# Substitutions in a nanobody designed against a RelE/ParE family protein

Target, a RelE/ParE family plasmid stabilization system protein from Lactobacillaceae: MTSEKYQIRFKGAAKQDITSLYNYLKQQFGSQVAHQKVNDLQDSISKLSNLSGLGRDASELSEVLTGYHYLHLTKNTVFYQILSNESRVEILRIYSNRMDVLEHLLSDFTDYDHNE

Starting binder, a nanobody (VHH) numbered sequentially along its chain: QVQLQESGGGLVQAGGSLTLSCAVSGLTFSIELTGWFRQAPGKEREFVAAISRSGGSTYYTDSVKGRFTISRDNAKNTVFLQMNSLKPEDTAVYYCAADRQDLGILPSYRLLWDYWGQGTQVTVSS

This is the structural model for those sequences.
């Protein structure tokens, strides 16, 4: 077994998801809390660089999501893809657990004509 | 497909100045934000400053405001960090970074940046 470190890259939509999360948290709890929570999320996501299989296979949620993974955290669900040939994990979306994550995943990835 | 090359690092006495340069090559038209991080021994890499493609937006971490100035020369695809009033705590490896999006209020989150240079050492002696 070879331990390999994967590069983490955020797709544009995931960067927008983080921006929206930050702005929501800032509005509700102030910028100090927003920074802390986004840092905590970044730390949790960073674990995928060494443990890309830490999340679950998204086909468990629906067969149309085969080939994707998700990491279910306390407040958020991180949707990602493992590109083994490139030693890269791509972060595709970050959803709040308060929303219907499956409904959003199916909408975002079964009629996927949005860029970034 | 985008390459970043830092230069200008070195040894300087406290109170002195240095200018770092970051030459950006490759698919430069796709880059919307370029900036600097630094990493001191035993510490995490931290955000220093960033500038948008247009130069209309600049971002600085609090500890460097008033002392560091980021600027760019778009004709040369080069971003500069003017570092004045240097302190021993500014000692670090400085990394140029670039992204295809203006990250707005998020440039401090290193994991969001797509492209990185190899770093240049800045040492500030007391």
């Amino acid at each position: 077994m070879t331990s390999e470190k994967y590069q983490i890259r955020f797709k544009g939509a995931a960067k927008q998801d983080i921006t929206s999360l930050y702005n929501y948290l800032k509005q509700q709890f102030g910028s100090q809390v927003a920074h802390q929570k986004v840092n905590d999320l970044q730390d949790s996501i960073s674990k995928l660089s060494n443990l890309s299989g830490l999340g679950r296979d998204a086909s468990e949620l629906s067969e149309v999501l085969t080939g994707y993974h998700y990491l279910h955290l306390t407040k958020n669900t991180v949707f990602y893809q493992i590109l083994s040939n490139e030693s890269r994990v791509e972060i595709l979306r970050i959803y709040s657990n308060r929303m219907d994550v499956l409904e959003h995943l199916l909408s975002d990835f079964t009629d996927y004509d949005h860029n970034e | 497909q985008v390459q970043l090359q830092e230069s200008g690092g070195g040894l300087v006495q406290a109170g002195g100045s240095l200018t770092l340069s970051c030459a950006v090559s490759g698919l430069t038209f796709s880059i919307e934000l370029t900036g600097w991080f630094r990493q001191a021994p035993g510490k995490e890499r931290e955000f220093v400053a960033a500038i948008s493609r247009s130069g209309g937006s600049t971002y600085y971490t609090d500890s460097v405001k008033g002392r560091f100035t980021i600027s760019r020369d778009n004709a040369k695809n080069t971003v500069f960090l003017q570092m004045n009033s240097l302190k021993p705590e500014d000692t670090a490896v400085y990394y140029c970074a670039a992204d295809r999006q203006d990250l707005g209020i998020l440039p401090s989150y290193r994991l969001l940046w797509d492209y990185w240079g190899q770093g240049t050492q800045v040492t500030v002696s007391s």

The site spanned a helical face of the target and an adjoining strand, and the binder reached it through its CDR3 loop. Binder Asp99 and Asp114 formed salt bridges with target Lys15, while binder Ile105, Leu106, Tyr109, Leu111 and Leu112 packed along the surface. All structures and outcomes below were computed, and none was measured. Each mutant was made from, and compared with, the best design so far, termed the parent sequence.

## 1. p.Ile105Ser/p.Arg110Lys/p.Leu112Val

This mutant looked like a far worse binder than the parent sequence in the predictions. No reliable pose emerged. Binder Ile105 had packed against target Tyr22 and binder Leu112 against target Phe10, so shrinking both may have removed hydrophobic support.

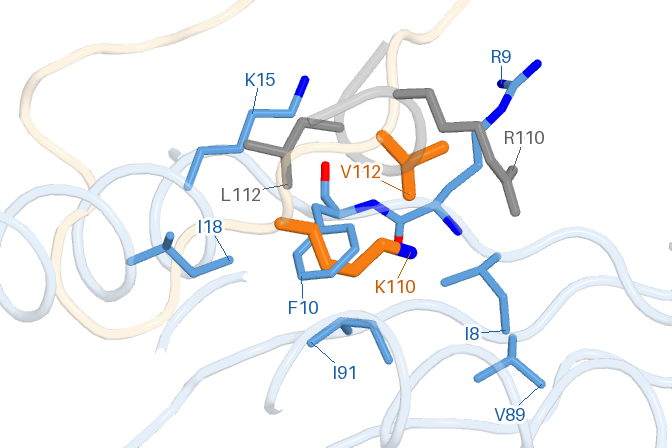
Substitutions p.Leu112Val and p.Arg110Lys overlaid on the parent pose near target Phe10, Lys15 and Ile18, with old side chains gray, new ones orange and target residues blue. Only one of the repeated predictions is pictured each time, with dashes for its possible hydrogen bonds; the discussion ignores those that don't recur across predictions.

## 2. p.Asp99Tyr/p.Gln101Tyr/p.Tyr109Ser

The predicted effect on binding was a large reduction, and the binder could not be placed confidently. Tyrosine could not replace the salt bridge from binder Asp99 to target Lys15, and serine lacked the bulk that Tyr109 had set against target His35, Val38, Asn39 and Gln42. Either loss may have contributed.

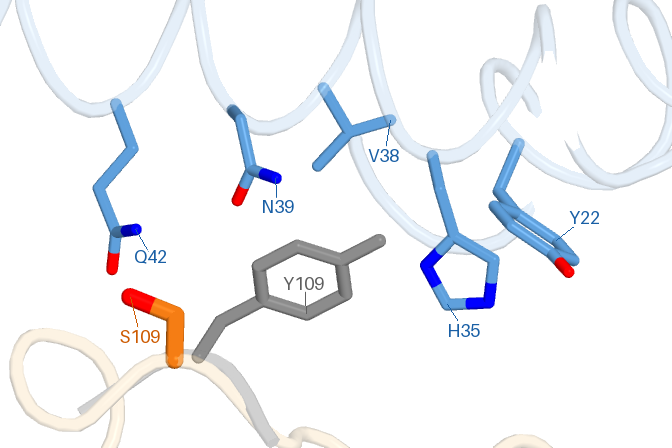
Substitution p.Tyr109Ser overlaid on the parent pose near target His35, Val38, Asn39 and Gln42.

## 3. p.Tyr109Leu

This mutant's predicted affinity increased, and it became the parent sequence. Leucine gave up the hydrogen bond and packing with target His35 but stayed against Val38, Asn39 and Gln42. Binder Leu112 also gained contact with target Ile18. A compact nonpolar side chain apparently suited this patch better than a ring bearing a hydroxyl.

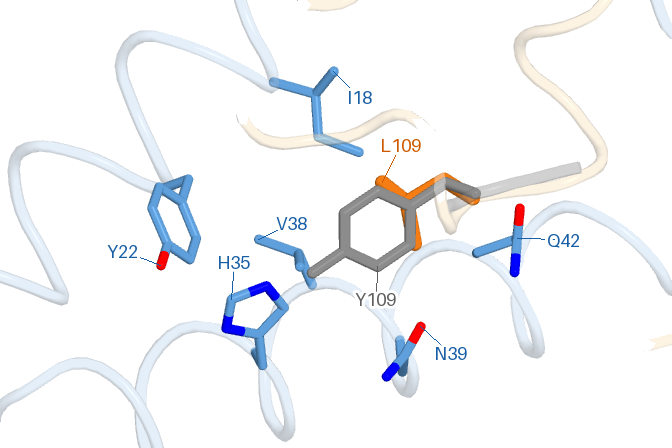
Substitution p.Tyr109Leu beside target His35, Val38, Asn39 and Gln42.

## 4. p.Leu103Lys/p.Leu106Thr/p.Arg110Ser

These substitutions sharply lowered predicted affinity and left the pose uncertain. Binder Leu103 had grazed target Lys15, which a lysine could repel. Threonine also introduced polarity where binder Leu106 had covered target Ile18, Thr19 and Tyr22.

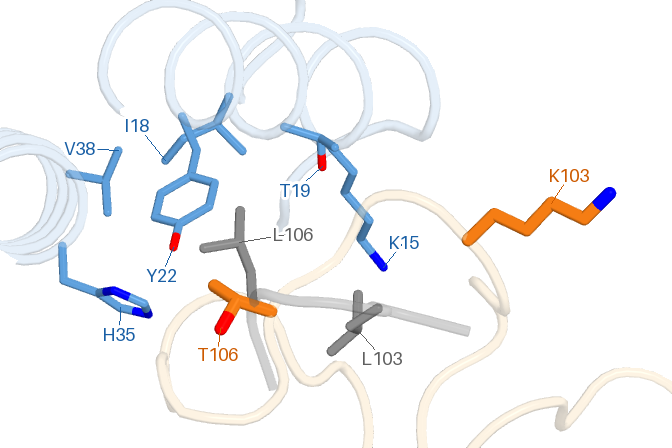
Substitutions p.Leu106Thr and p.Leu103Lys overlaid on the parent pose near target Lys15, Ile18, Thr19 and Tyr22.

## 5. p.Ile105Val/p.Leu109Tyr/p.Arg110Pro

With these substitutions introduced, binding was expected to weaken. Binder Val105 still met target Tyr22, and Tyr109 recovered its hydrogen bond to target His35. However, the backbone hydrogen bonds from binder positions 110 and 111 to target Gln42 disappeared. Proline, which lacks an amide hydrogen and constrains the chain, may have disrupted them, although the mutant also reversed the earlier gain at 109.

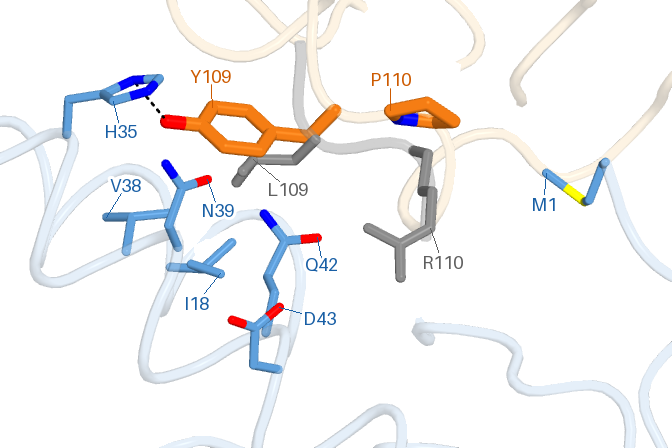
Substitutions p.Leu109Tyr and p.Arg110Pro beside target His35, Asn39 and Gln42.

## 6. p.Ile105Pro/p.Leu106Val/p.Arg110Ala

This mutant looked like a better binder in the predictions, and all three substitutions were carried forward. Binder Pro105 added target Thr19 to the Tyr22 contact, while Val106 kept Tyr22 but withdrew from Ile18 and Thr19. Ala110 preserved the backbone bond to target Gln42, and binder Leu111 packed against target Ile8. Proline may have steadied the loop, but no substitution could be credited alone.

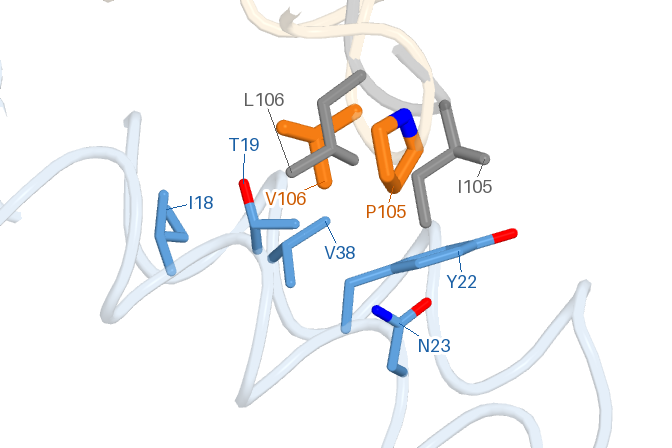
Substitutions p.Leu106Val and p.Ile105Pro beside target Ile18, Thr19 and Tyr22.

## 7. p.Arg100Pro/p.Val106Leu/p.Leu109His

The computed effect on binding was a large reduction. Proline removed a positive charge near target Arg9, and binder Leu106 reached target Ile18. Binder His109 hydrogen-bonded to target His35, Asn39 and Gln42 but lost the Ile18 contact that Leu109 now had in the parent sequence. The backbone bonds to Gln42 also vanished, as did binder Leu103's packing on target Lys15. The new polar contacts apparently did not compensate.

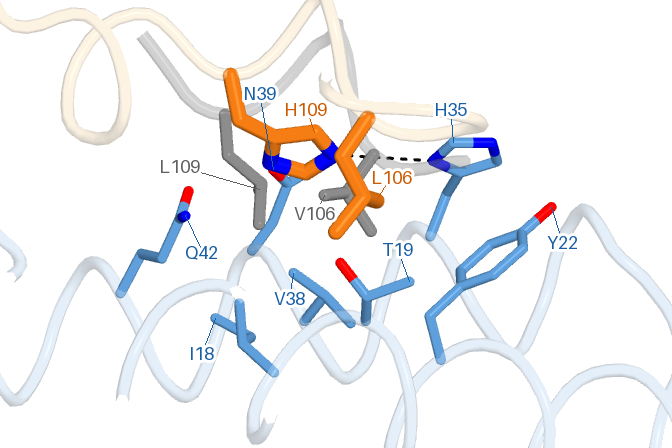
Substitutions p.Leu109His and p.Val106Leu beside target Ile18, Tyr22, His35, Asn39 and Gln42.

## 8. p.Leu109Lys

This mutant's modelled affinity decreased greatly. Lysine formed a salt bridge with target Asp43 but abandoned the packing against Ile18, Val38, Asn39 and Gln42. Contacts of binder residues 105 to 107 rearranged, and Ala110 lost its backbone bond to target Gln42. The charge pair seemed a poor exchange for the nonpolar fit.

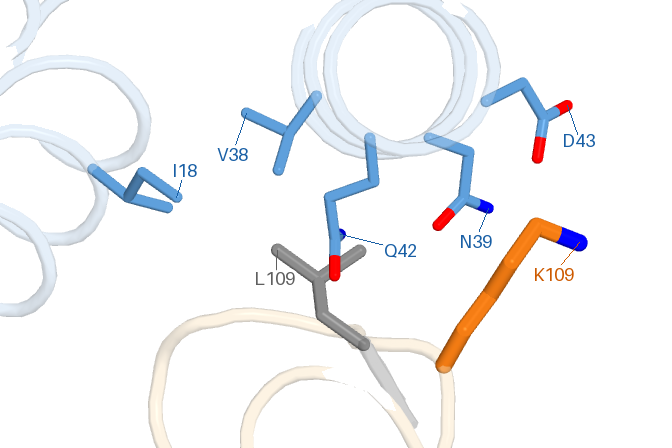
Substitution p.Leu109Lys beside target Val38, Gln42 and Asp43.

## 9. p.Leu109Val

This substitution lowered predicted affinity by a wide margin. Valine retained target Gln42 but no longer reached Ile18, Val38 or Asn39, suggesting that the position needed length as well as hydrophobicity.

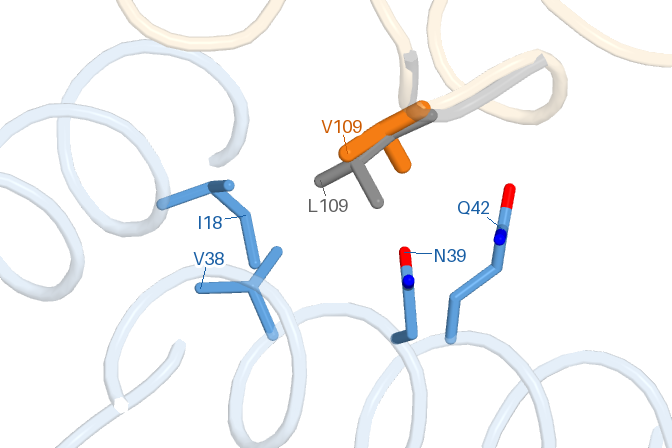
Substitution p.Leu109Val beside target Ile18, Val38, Asn39 and Gln42.

## 10. p.Ser57Glu/p.Pro105Val/p.Leu109Asp

When these substitutions were introduced, binding was expected to weaken greatly, and no dependable pose was found. Binder Ser57, in CDR2, had made no lasting contact, whereas Pro105 had rested on target Thr19 and Tyr22. A short, charged aspartate at 109 was a plausible liability beside target Ile18 and Val38.

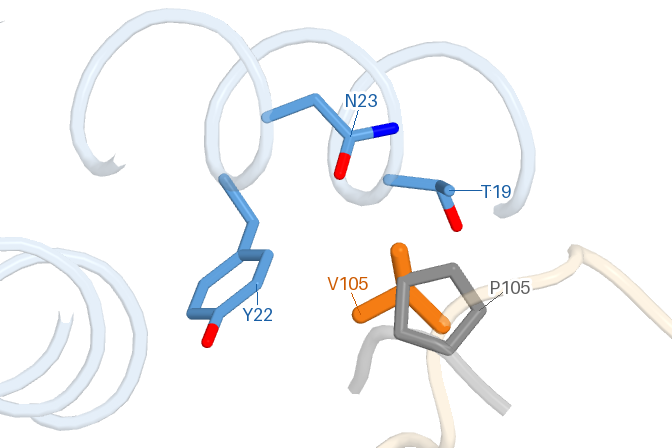
Substitution p.Pro105Val overlaid on the parent pose near target Thr19, Tyr22 and Asn23.

## 11. p.Phe29Tyr

In the predictions, this mutant looked neither better nor worse than the parent sequence, which was retained. Neither aromatic residue at this binder CDR1 position touched the target consistently, so the added hydroxyl probably had little to act on.

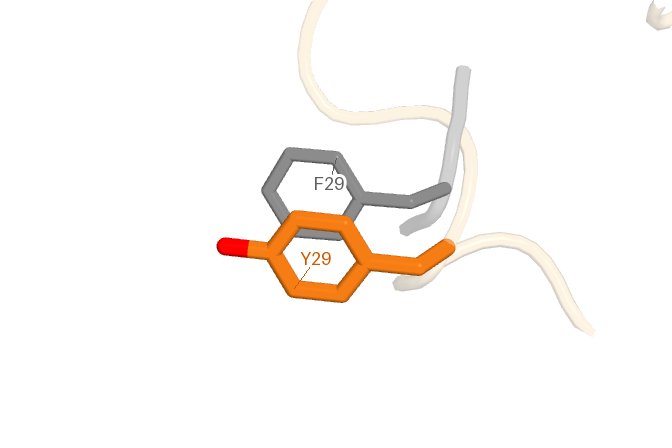
Substitution p.Phe29Tyr, with no target residue close enough to be drawn.

## 12. p.Asp99Glu/p.Gln101Arg/p.Leu111Ile

The predicted effect on binding was a steep reduction, with no trustworthy pose. Binder Gln101 had hydrogen-bonded to the backbone of target Gly12 and packed on Lys15, which arginine could repel. Glutamate lengthened the salt-bridging side chain at 99, and isoleucine moved the branch point where binder Leu111 had fitted against target Ile8, Phe10, Gln42 and Ser46. Their effects could not be separated.

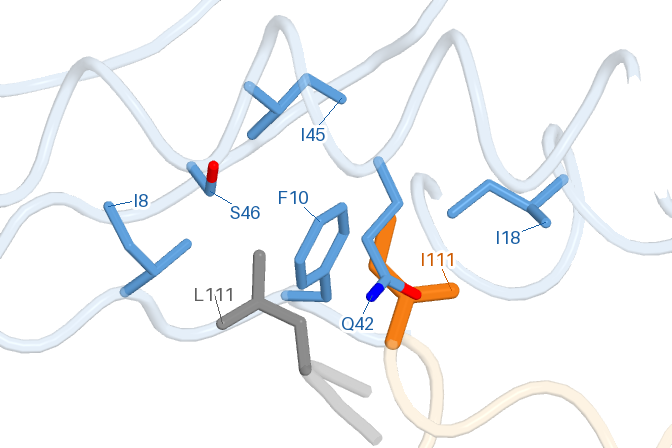
Substitution p.Leu111Ile beside target Ile8, Phe10, Gln42 and Ser46.

## 13. p.Val106Ile/p.Leu111Ala/p.Asp114Tyr

This mutant's computed affinity decreased sharply, and its placement was unresolved. Alanine probably left the space beside target Ile8 and Phe10 unfilled, while tyrosine removed the charge that had paired binder Asp114 with target Arg9 and Lys15.

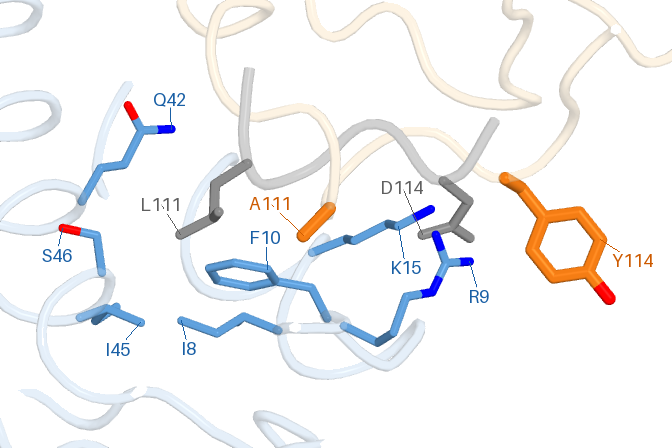
Substitutions p.Leu111Ala and p.Asp114Tyr beside target Ile8, Arg9, Phe10 and Lys15.

## 14. p.Ser108Leu

This substitution greatly lowered predicted affinity. Binder Ser108 had only brushed target His35 and Asn39, whereas leucine packed against His35. The contacts did not explain the loss.

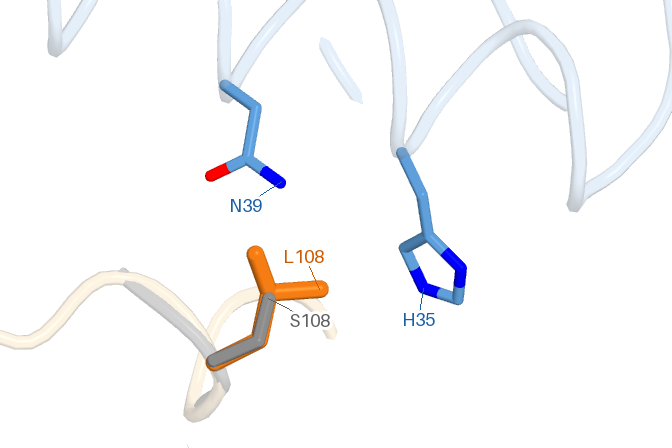
Substitution p.Ser108Leu beside target His35 and Asn39.

## 15. p.Leu33Ile/p.Pro107Ala/p.Trp113Tyr

With these substitutions introduced, binding was expected to improve, and the mutant became the parent sequence. None of these binder positions held a stable target contact before or after. Elsewhere, binder Arg100 no longer lay near the like-charged target Arg9, and binder Pro105 lost target Thr19. An indirect adjustment of the loop may have eased repulsion, but the cause remained unclear.

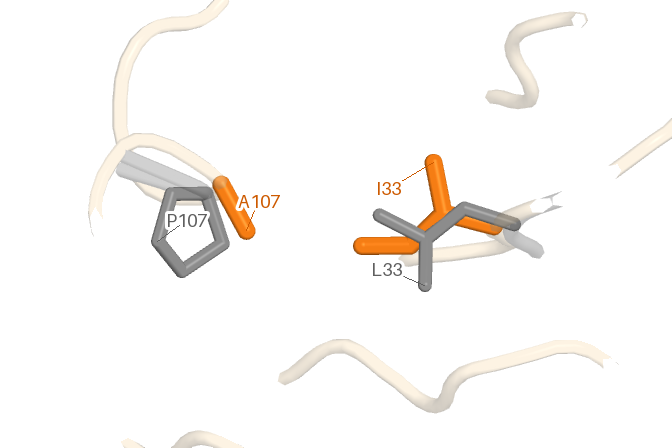
Substitutions p.Leu33Ile and p.Pro107Ala, with no target residue close enough to be drawn.

## 16. p.Gln101Ser/p.Leu109Gln/p.Leu112Val

This mutant looked like a much worse binder in the predictions. Binder Ser101 lost the hydrogen bond to target Gly12 and scarcely reached Lys15. Binder Gln109 hydrogen-bonded to target Asn39 but left Ile18, and the backbone bonds to Gln42 were lost. Binder Val112 kept leucine's contacts with target Phe10 and Lys15, making the other substitutions likelier causes.

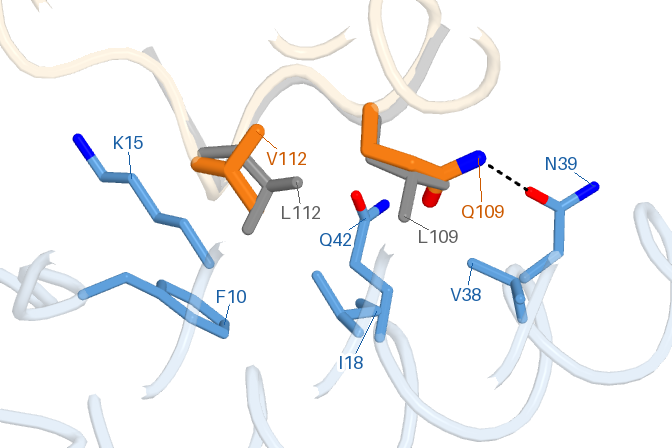
Substitutions p.Leu109Gln and p.Leu112Val beside target Phe10, Ile18, Asn39 and Gln42.

## 17. p.Asp99Ser/p.Val106Leu/p.Leu109Ile

The modelled effect on binding was a large reduction, and no pose could be assigned with confidence. Serine removed binder Asp99's salt bridge to target Lys15. The other substitutions stayed hydrophobic but may have altered the fit against target Tyr22 and Val38.

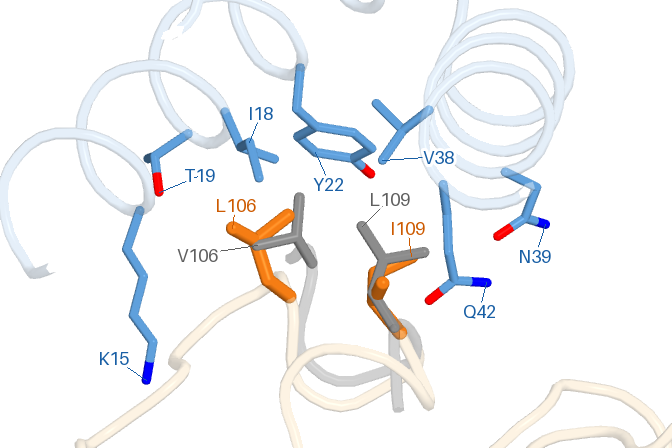
Substitutions p.Leu109Ile and p.Val106Leu beside target Ile18, Tyr22, Val38 and Gln42.

## Final design and target preferences

Mutant 15 was the best overall and was predicted to bind far better than the starting design, with a confidently modelled interface. It carried p.Leu33Ile/p.Ile105Pro/p.Leu106Val/p.Pro107Ala/p.Tyr109Leu/p.Arg110Ala/p.Trp113Tyr.

Final sequence: QVQLQESGGGLVQAGGSLTLSCAVSGLTFSIEITGWFRQAPGKEREFVAAISRSGGSTYYTDSVKGRFTISRDNAKNTVFLQMNSLKPEDTAVYYCAADRQDLGPVASLALLYDYWGQGTQVTVSS

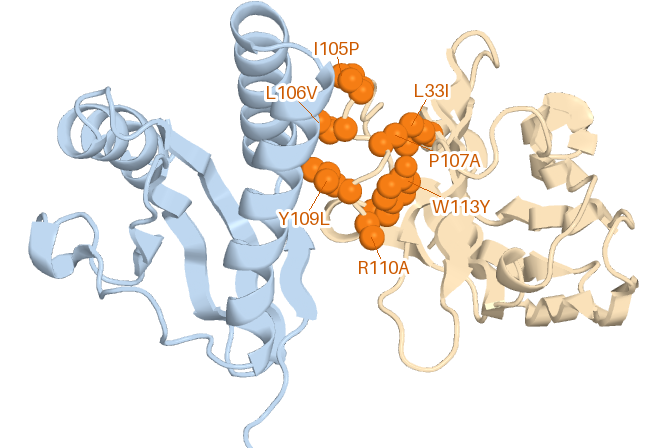
The final complex, with the target pale blue, the binder pale orange and side chains differing from the start shown as orange spheres.

The predictions favored a nonpolar CDR3 surface flanked by acidic residues. The clearest preference was leucine at binder position 109, against target Ile18, Val38, Asn39 and Gln42, where tyrosine, lysine and valine each fared worse as the sole difference. Binder Leu111 and Leu112 covered target Phe10, with Leu111 also reaching Ile8, and compact Pro105 and Val106 covered target Tyr22. Binder Asp99 and Asp114 paired with target Lys15, Gln101 bonded to the target Gly12 backbone, and the binder backbone at 110 and 111 bonded to target Gln42. Support for these other positions came from contacts and combined substitutions, so it was less direct.

The predictions argued against shortening Leu109, trading its packing for polar contacts, or placing leucine at binder position 108. More tentatively, they disfavored proline at 110, disturbing the backbone bonds to target Gln42, and removing negative or adding positive charge near target Lys15.